Side-chain replacements in a minibinder directed at a bacterial acyltransferase

The target was a bacterial acyltransferase, or possibly one domain of it. Its binding site lay at the start of the chain, along two short strands and the adjoining loops.

Target sequence: MKLMIDKKGAEIIIGDNTRIHGTCIHAQESIHIGNNCLIAANCQIVDSSGHELSFNNVKNRIKTIGKTRPIVIHDNVWIGANTFVLPGVTIGEGSVIGAGSIVVSDIPPYSIARGNPAVVIKTYPAND

Starting minibinder, 77 residues: MKRVRLKITVYPDDDDEPATVIITQTIPDGTTELAGDIEIVFPDGSEEQPVVEVDDDGNAVLTTPAPRFEIDYTEID

Computed backbone of the complex, before any changes:
Amino acid sequence: MKLMIDKKGAEIIIGDNTRIHGTCIHAQESIHIGNNCLIAANCQIVDSSGHELSFNNVKNRIKTIGKTRPIVIHDNVWIGANTFVLPGVTIGEGSVIGAGSIVVSDIPPYSIARGNPAVVIKTYPAND
Amino acid sequence: MKRVRLKITVYPDDDDEPATVIITQTIPDGTTELAGDIEIVFPDGSEEQPVVEVDDDGNAVLTTPAPRFEIDYTEID
């Protein structure tokens, strides 16, 4: 896996028994990945947009610095290959993200989500 | 098997405010190398791979020069 550290004070936390294959994690504030996660190949987990949208002055966009928003991937999450996890996303425990997805908003626990933007297909009861 | 925590303190610049990577792993008792598949990318575009060896006494040692890293290794449980 490749960890990109652009900003002072950034934190990456990876829990026990988590497997990450050929994925880029780019933290400018905080990315937390829980225990027993499976993150397949060629994913991108990024907590900053880089620039502001700047529609009131688009010529200034390249001079702006986008906000950082922490990412949390809870325990027992499975992320399919070639998936983007965008700033501020929380993926609930036990959820599965289909390959090739772009996750732009929170995913509830024990759910299957996929697509661009990723949408919840089905939610299951929690198992204890 | 033993559960361990590897804390990598990363210095992106010459400033005093580092970044932190914390990895918890359950590893075989005979394990002698940690973090071998981790690559750190710095703001200047340089890439460095911290390689940590664990001796028989449980001490962690960087096997490559890594002046931009500090390593803390702790057995937990």

All structures were computed models of the complex, and all binding outcomes were predicted from them rather than measured. Each design was made from, and compared with, the best so far, called the parent.

The first design combined E39V and A66S. Glu39, in the binder's third strand, made backbone hydrogen bonds to target Met1 and Leu3 and a salt bridge to target Lys2; loop residue Ala66 had no steady target contact. The calculation favored the pair, which was carried forward. Val39 kept the backbone bonds and rested against Lys2, while Ser66 stayed off the interface. Valine's preference for strands may have helped, with binder Glu47 still pairing with the lysine.

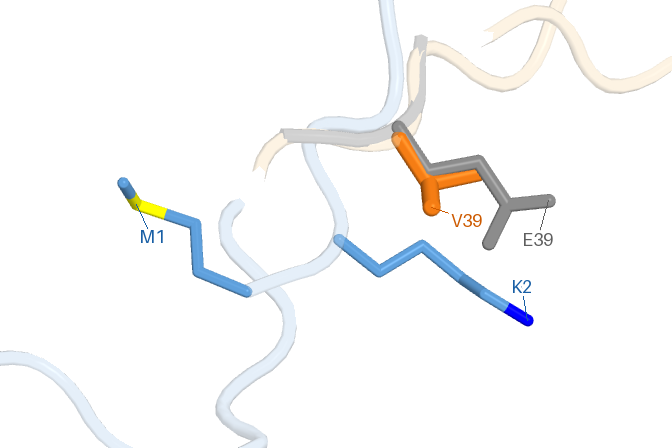
E39V near target Met1 and Lys2, with the old side chain gray, the new one orange and target residues blue. The close-ups each come from a single predicted structure, whose polar contacts are dashed; the text counts only contacts that most of the models share.

T20L and V21M altered the second strand, where Thr20 was backbone-bonded to target Ala10 and Ile12, and Val21 touched target Leu3 and Ile12. The design ranked worse. These contacts survived, but binder Ile40 lost Leu3, perhaps crowded out by the longer methionine.

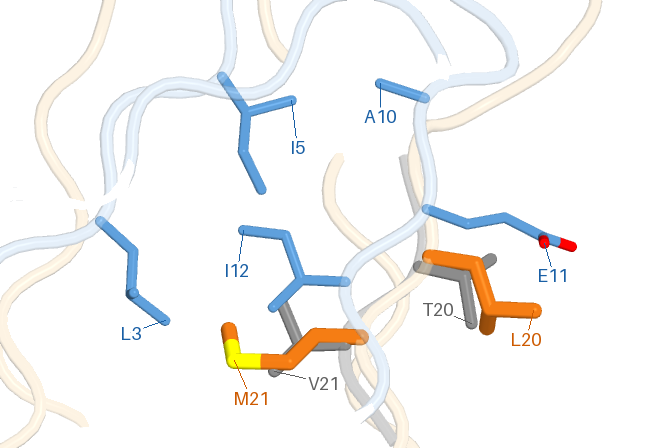
T20L and V21M with target Leu3, Ile5 and Ala10 to Ile12.

Next came E17K and I22P. Loop residue Glu17 grazed target Lys7 to Gly9, whereas Ile22 bonded to the backbone of target Ile12 and Ile14 and lay against Ile13. Predicted binding was far weaker. The binder could not be placed reliably, but proline lacks an amide hydrogen and probably interrupted the strand pairing.

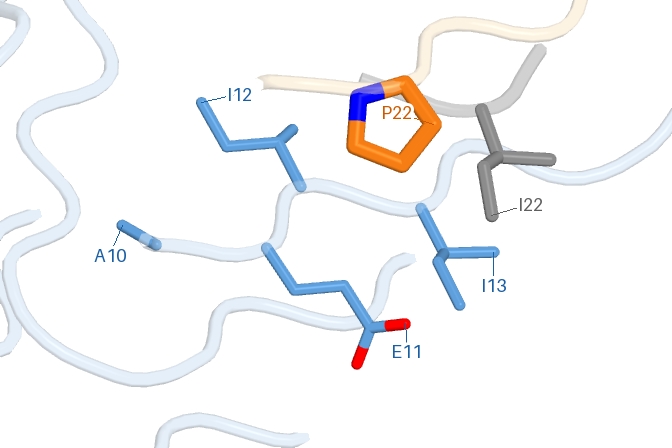
I22P with target Ala10 to Ile13.

I22M changed the same strand-pairing residue, while I40G removed a third-strand side chain touching target Leu3 and Ile5. The calculation strongly disfavored this design. Met22 preserved its predecessor's contacts, but Gly40 scarcely reached Leu3, suggesting lost hydrophobic packing as the main cost.

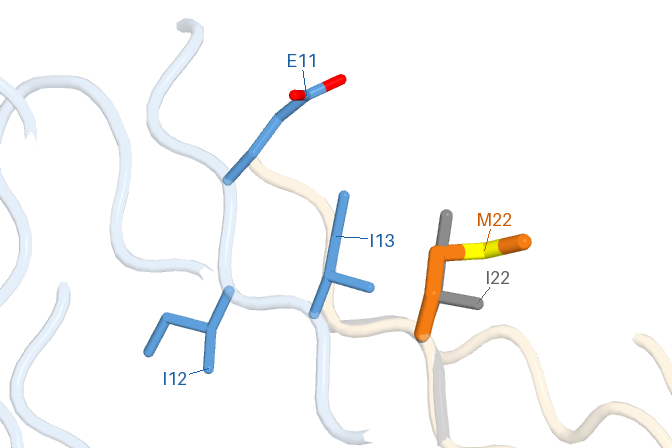
I22M beside target Glu11, Ile12 and Ile13.

I23V shortened a side chain resting on target Ile14, and D37Q replaced a loop residue backbone-bonded to target Met1. Predicted binding weakened. Each position kept its partner, although binder Ile40 lost target Leu3, possibly through a shift in packing.

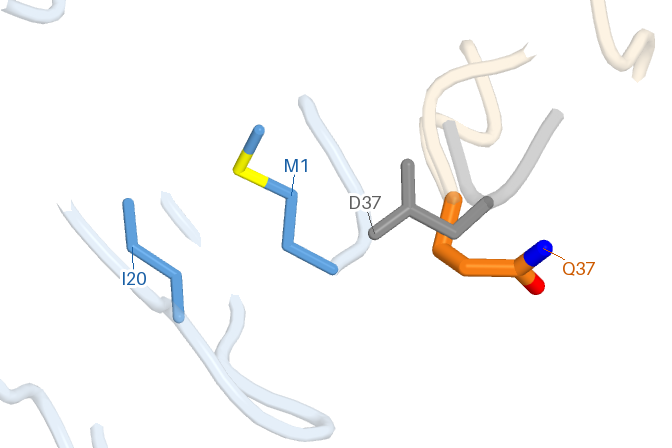
D37Q with target Met1 and Ile20.

I22F and T24Y put aromatic rings on the second strand, where Ile22 touched target Ile13 and Thr24 touched target Gly15 and Asp16. The result ranked worse. Phe22 additionally reached target Glu11 and Tyr24 reached Ile13, yet binder Ile40 lost target Leu3. The added bulk apparently gave no better fit.

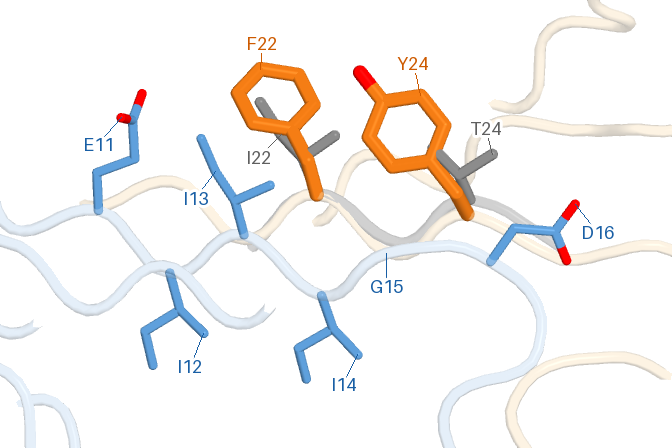
I22F and T24Y along target Glu11 to Asp16.

T20P and E47V replaced the backbone partner of target Ala10 and Ile12 and the fourth-strand glutamate bridging to target Lys2. This design ranked far worse. Pro20 touched target Glu11 but lost the bond to Ala10, and Val47 left the interface. Either loss could have been responsible.

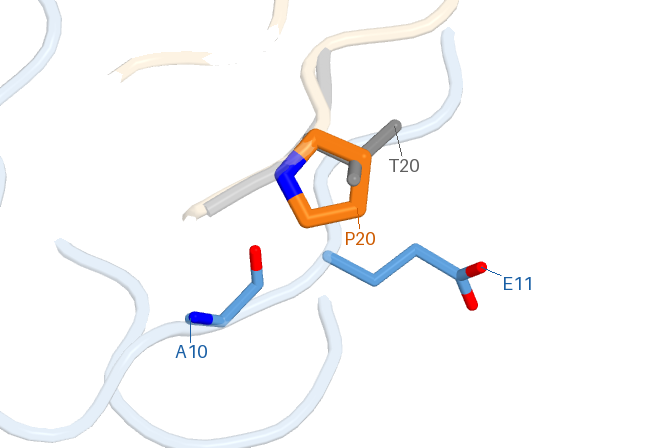
T20P beside target Ala10 and Glu11.

T26N was combined with V41G. Thr26 hydrogen-bonded to target Asp16, while Val41 lay against target Lys2 and Met4 and paired with the backbone of Leu3 and Ile5. Predicted binding became much weaker. Asn26 had no steady contact and Gly41 retained only backbone bonds, so both plausibly contributed.

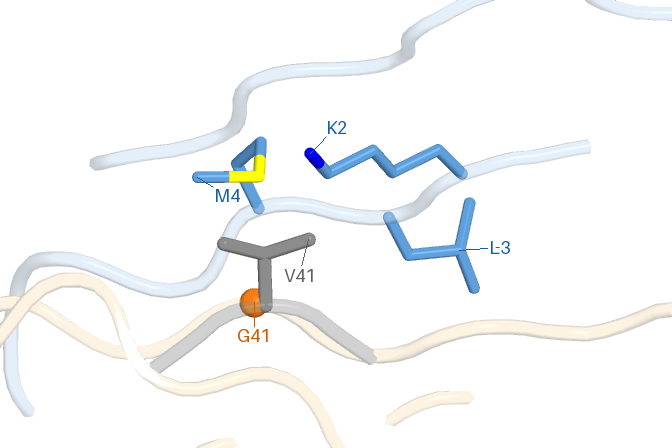
V41G opposite target Lys2, Leu3 and Met4.

R3K changed a first-strand arginine salt-bridged to target Asp16, and I76L changed a loop residue outside the interface. Predicted binding was stronger, and this design became the parent. Lys3 lay against Asp16 without a salt bridge, and Leu76 made no steady contact. A positive charge thus remained near the aspartate, but the contacts did not explain the gain.

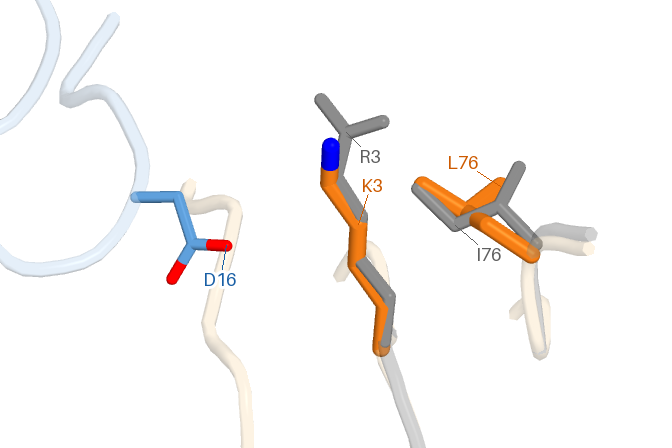
R3K and I76L with target Asp16.

T24E was tested with Q49R. Thr24 touched target Asp16 and bonded to the backbone of target Ile14; loop residue Gln49 had no steady partner. The calculation disfavored the pair. Glu24 exchanged packing against Asp16 for a backbone bond, and Arg49 stayed unengaged. Repulsion between the acidic side chains may have outweighed that bond.

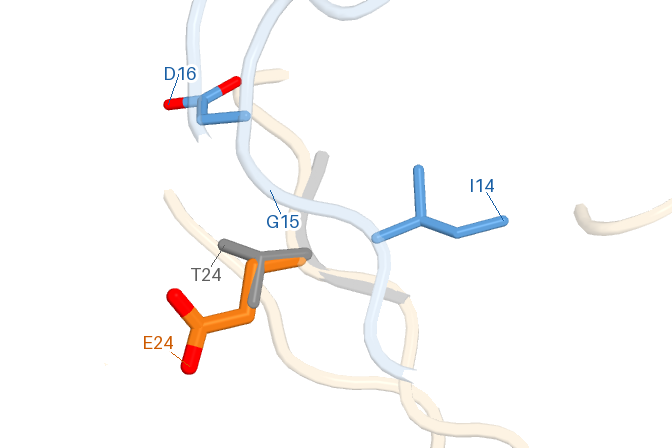
T24E beside target Ile14, Gly15 and Asp16.

A35G altered a loop position off the interface, and I38T altered a third-strand residue touching target Met1 and Leu3. The design ranked worse. Thr38 kept these neighbors, but its polar hydroxyl probably suited them less well. Elsewhere, binder Pro18 gained a backbone bond to target Gly9, while binder Ile40 and Pro43 lost target Ile5.

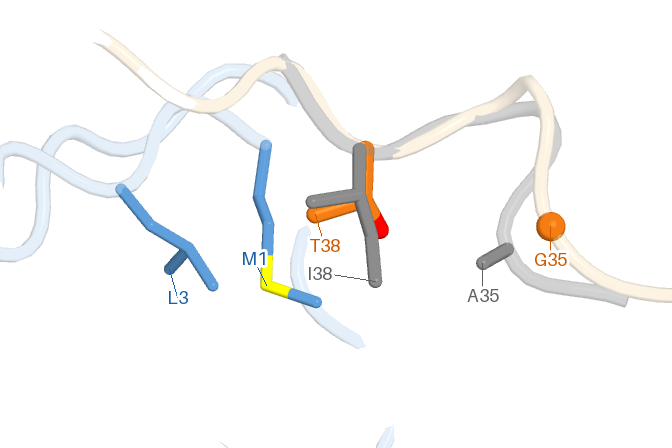
I38T and A35G with target Met1 and Leu3.

T24E and I38T were then combined, replacing the threonine beside target Asp16 and the isoleucine against target Met1 and Leu3. Predicted binding was far weaker. Glu24 kept only its backbone pairing with target Ile14, Thr38 lost Met1, and binder Pro43 lost target Ile5. Separate penalties on the two strands may have accumulated.

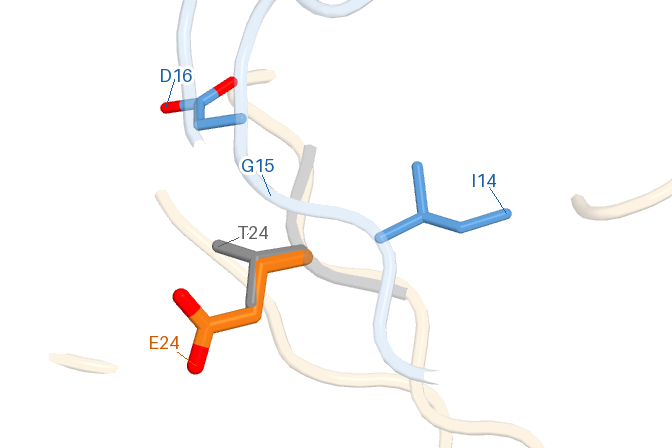
T24E with target Ile14 to Asp16.

Another design paired T24E, again next to target Asp16, with T63L in a loop lacking steady target contact. It ranked worse. Glu24 bonded to the backbone of target Ile14 and Asp16, and Leu63 gained no partner. Poorer results with three different companions implicated glutamate, although it was never tested alone.

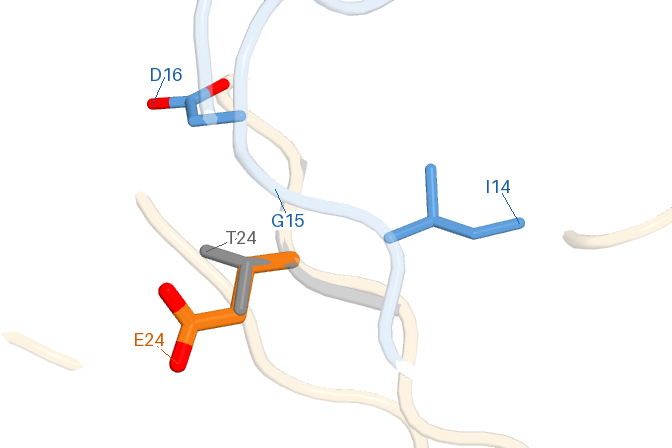
T24E opposite target Ile14, Gly15 and Asp16.

V21A and E47D shortened the valine touching target Leu3 and Ile12 and the glutamate paired with target Lys2. They were strongly disfavored by the calculation. Ala21 only brushed the hydrophobic patch, Asp47 lost the salt bridge, and binder Val10 and Ile22 lost side-chain contacts. Both replacements were probably too short.

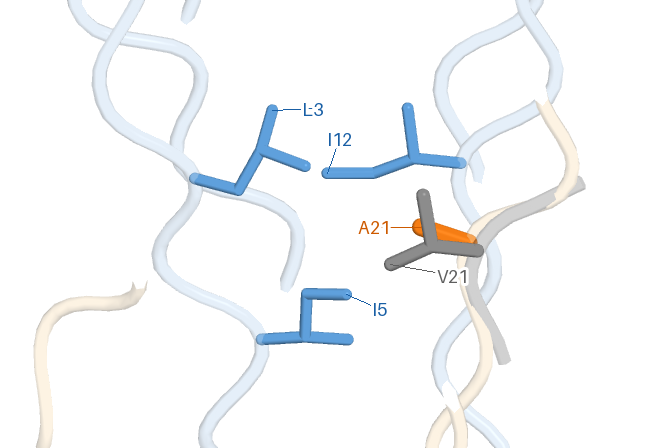
V21A with target Leu3, Ile5 and Ile12.

In the first strand, K3H and V10M replaced residues touching target Asp16 and Ile5, respectively. The design ranked far worse. His3 hydrogen-bonded to Asp16 and Met10 still met Ile5, but binder Ile40 lost Ile5 and binder Ile22 lost target Ile13. Crowding by methionine or the loss of positive charge might have been responsible.

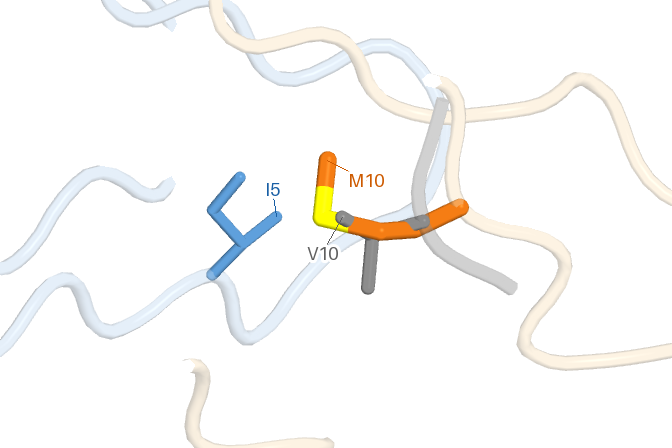
V10M beside target Ile5.

E17Q changed the glutamate skimming target Lys7 to Gly9, and I40L changed the isoleucine against target Leu3 and Ile5. Weaker binding was predicted. Gln17 touched target Lys8, which also gained salt bridges from binder Asp13 and Asp15, but binder Leu40 and Ala19 lacked contact with Ile5. The loop contacts apparently could not compensate for lost hydrophobic packing.

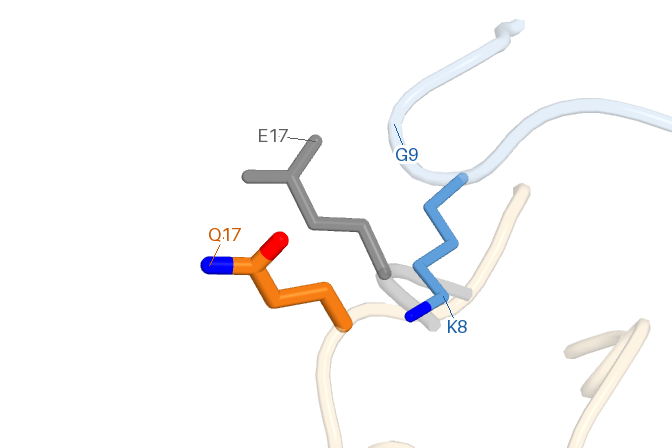
E17Q near target Lys8 and Gly9.

V39Q and E47D altered the valine resting on target Lys2 and the glutamate bridging to it. The calculation disfavored this design. Gln39 kept the valine's contacts, whereas Asp47 again lost the bridge, consistent with insufficient reach. Binder Ile40 also lost target Ile5.

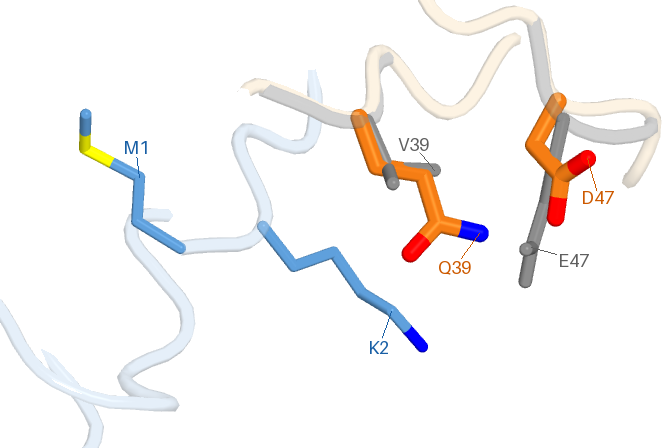
V39Q and E47D with target Met1 and Lys2.

A19I enlarged a second-strand residue lying against target Ile5 and Ala10, while T26N replaced the threonine hydrogen-bonded to target Asp16. Predicted binding was much weaker. Ile19 additionally touched target Gly9, and this time Asn26 kept the bonds. The contacts offered no clear explanation, although isoleucine may have been too bulky.

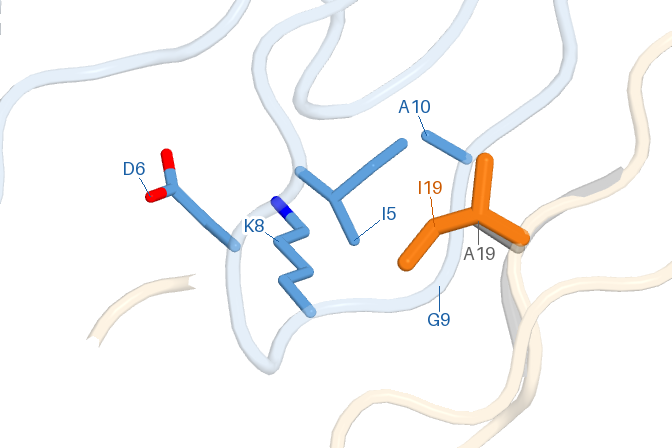
A19I with target Ile5, Asp6 and Lys8 to Ala10.

K3N and T26R replaced the lysine touching target Asp16 and the threonine hydrogen-bonded to it. The pair ranked far worse. Asn3 hardly reached the aspartate, and Arg26 lay against it, keeping the backbone bond but not the side-chain one. Relocating the positive charge apparently did not reproduce the parent's fit.

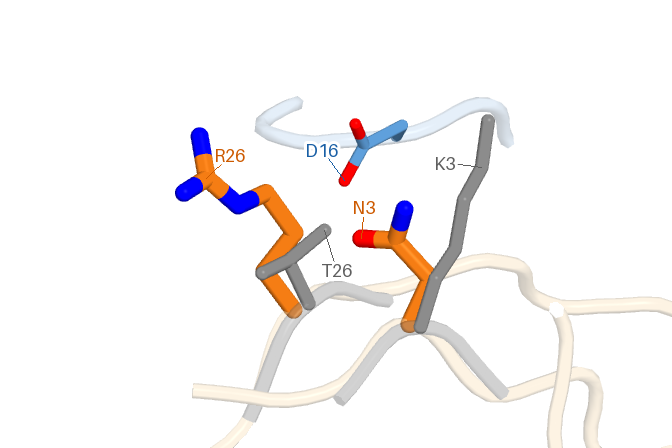
K3N and T26R around target Asp16.

The best design overall carried E39V, A66S, R3K and I76L. It ranked far better than the starting minibinder, and its interface was predicted with confidence.

Final sequence: MKKVRLKITVYPDDDDEPATVIITQTIPDGTTELAGDIVIVFPDGSEEQPVVEVDDDGNAVLTTPSPRFEIDYTELD

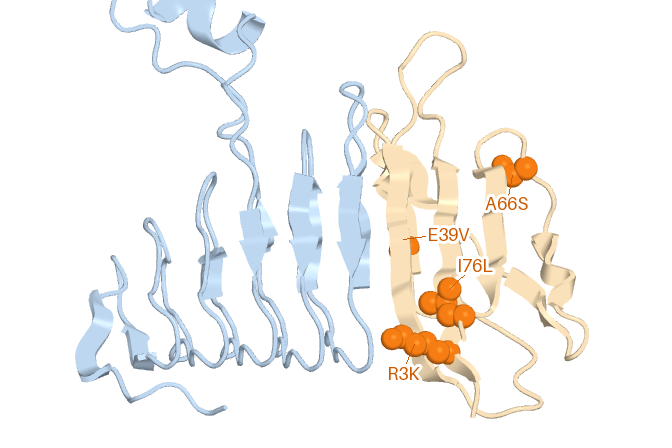
The final complex, with the target pale blue, the binder pale orange and side chains differing from the start as orange spheres.

Taken together, the predictions favored a binder that paired its backbone with both target strands, through positions 20, 22 and 24 on one side and 37, 39 and 41 on the other. They favored closely fitted nonpolar side chains, namely binder Val10, Ala19, Val21, Ile23, Ile38 and Ile40, against target Met1, Leu3, Ile5, Ile12 and Ile14. Target Lys2 was best served by binder Val39, Val41 and the long acidic side chain of Glu47, and target Asp16 by binder Lys3, Thr24 and Thr26.

The calculation disfavored designs with proline or glycine in the pairing strands, larger, smaller or more polar residues in the hydrophobic cluster, aromatic rings at binder positions 22 and 24, glutamate at 24, or a shorter residue at 47. Because replacements always came in pairs, these individual preferences remained inferences.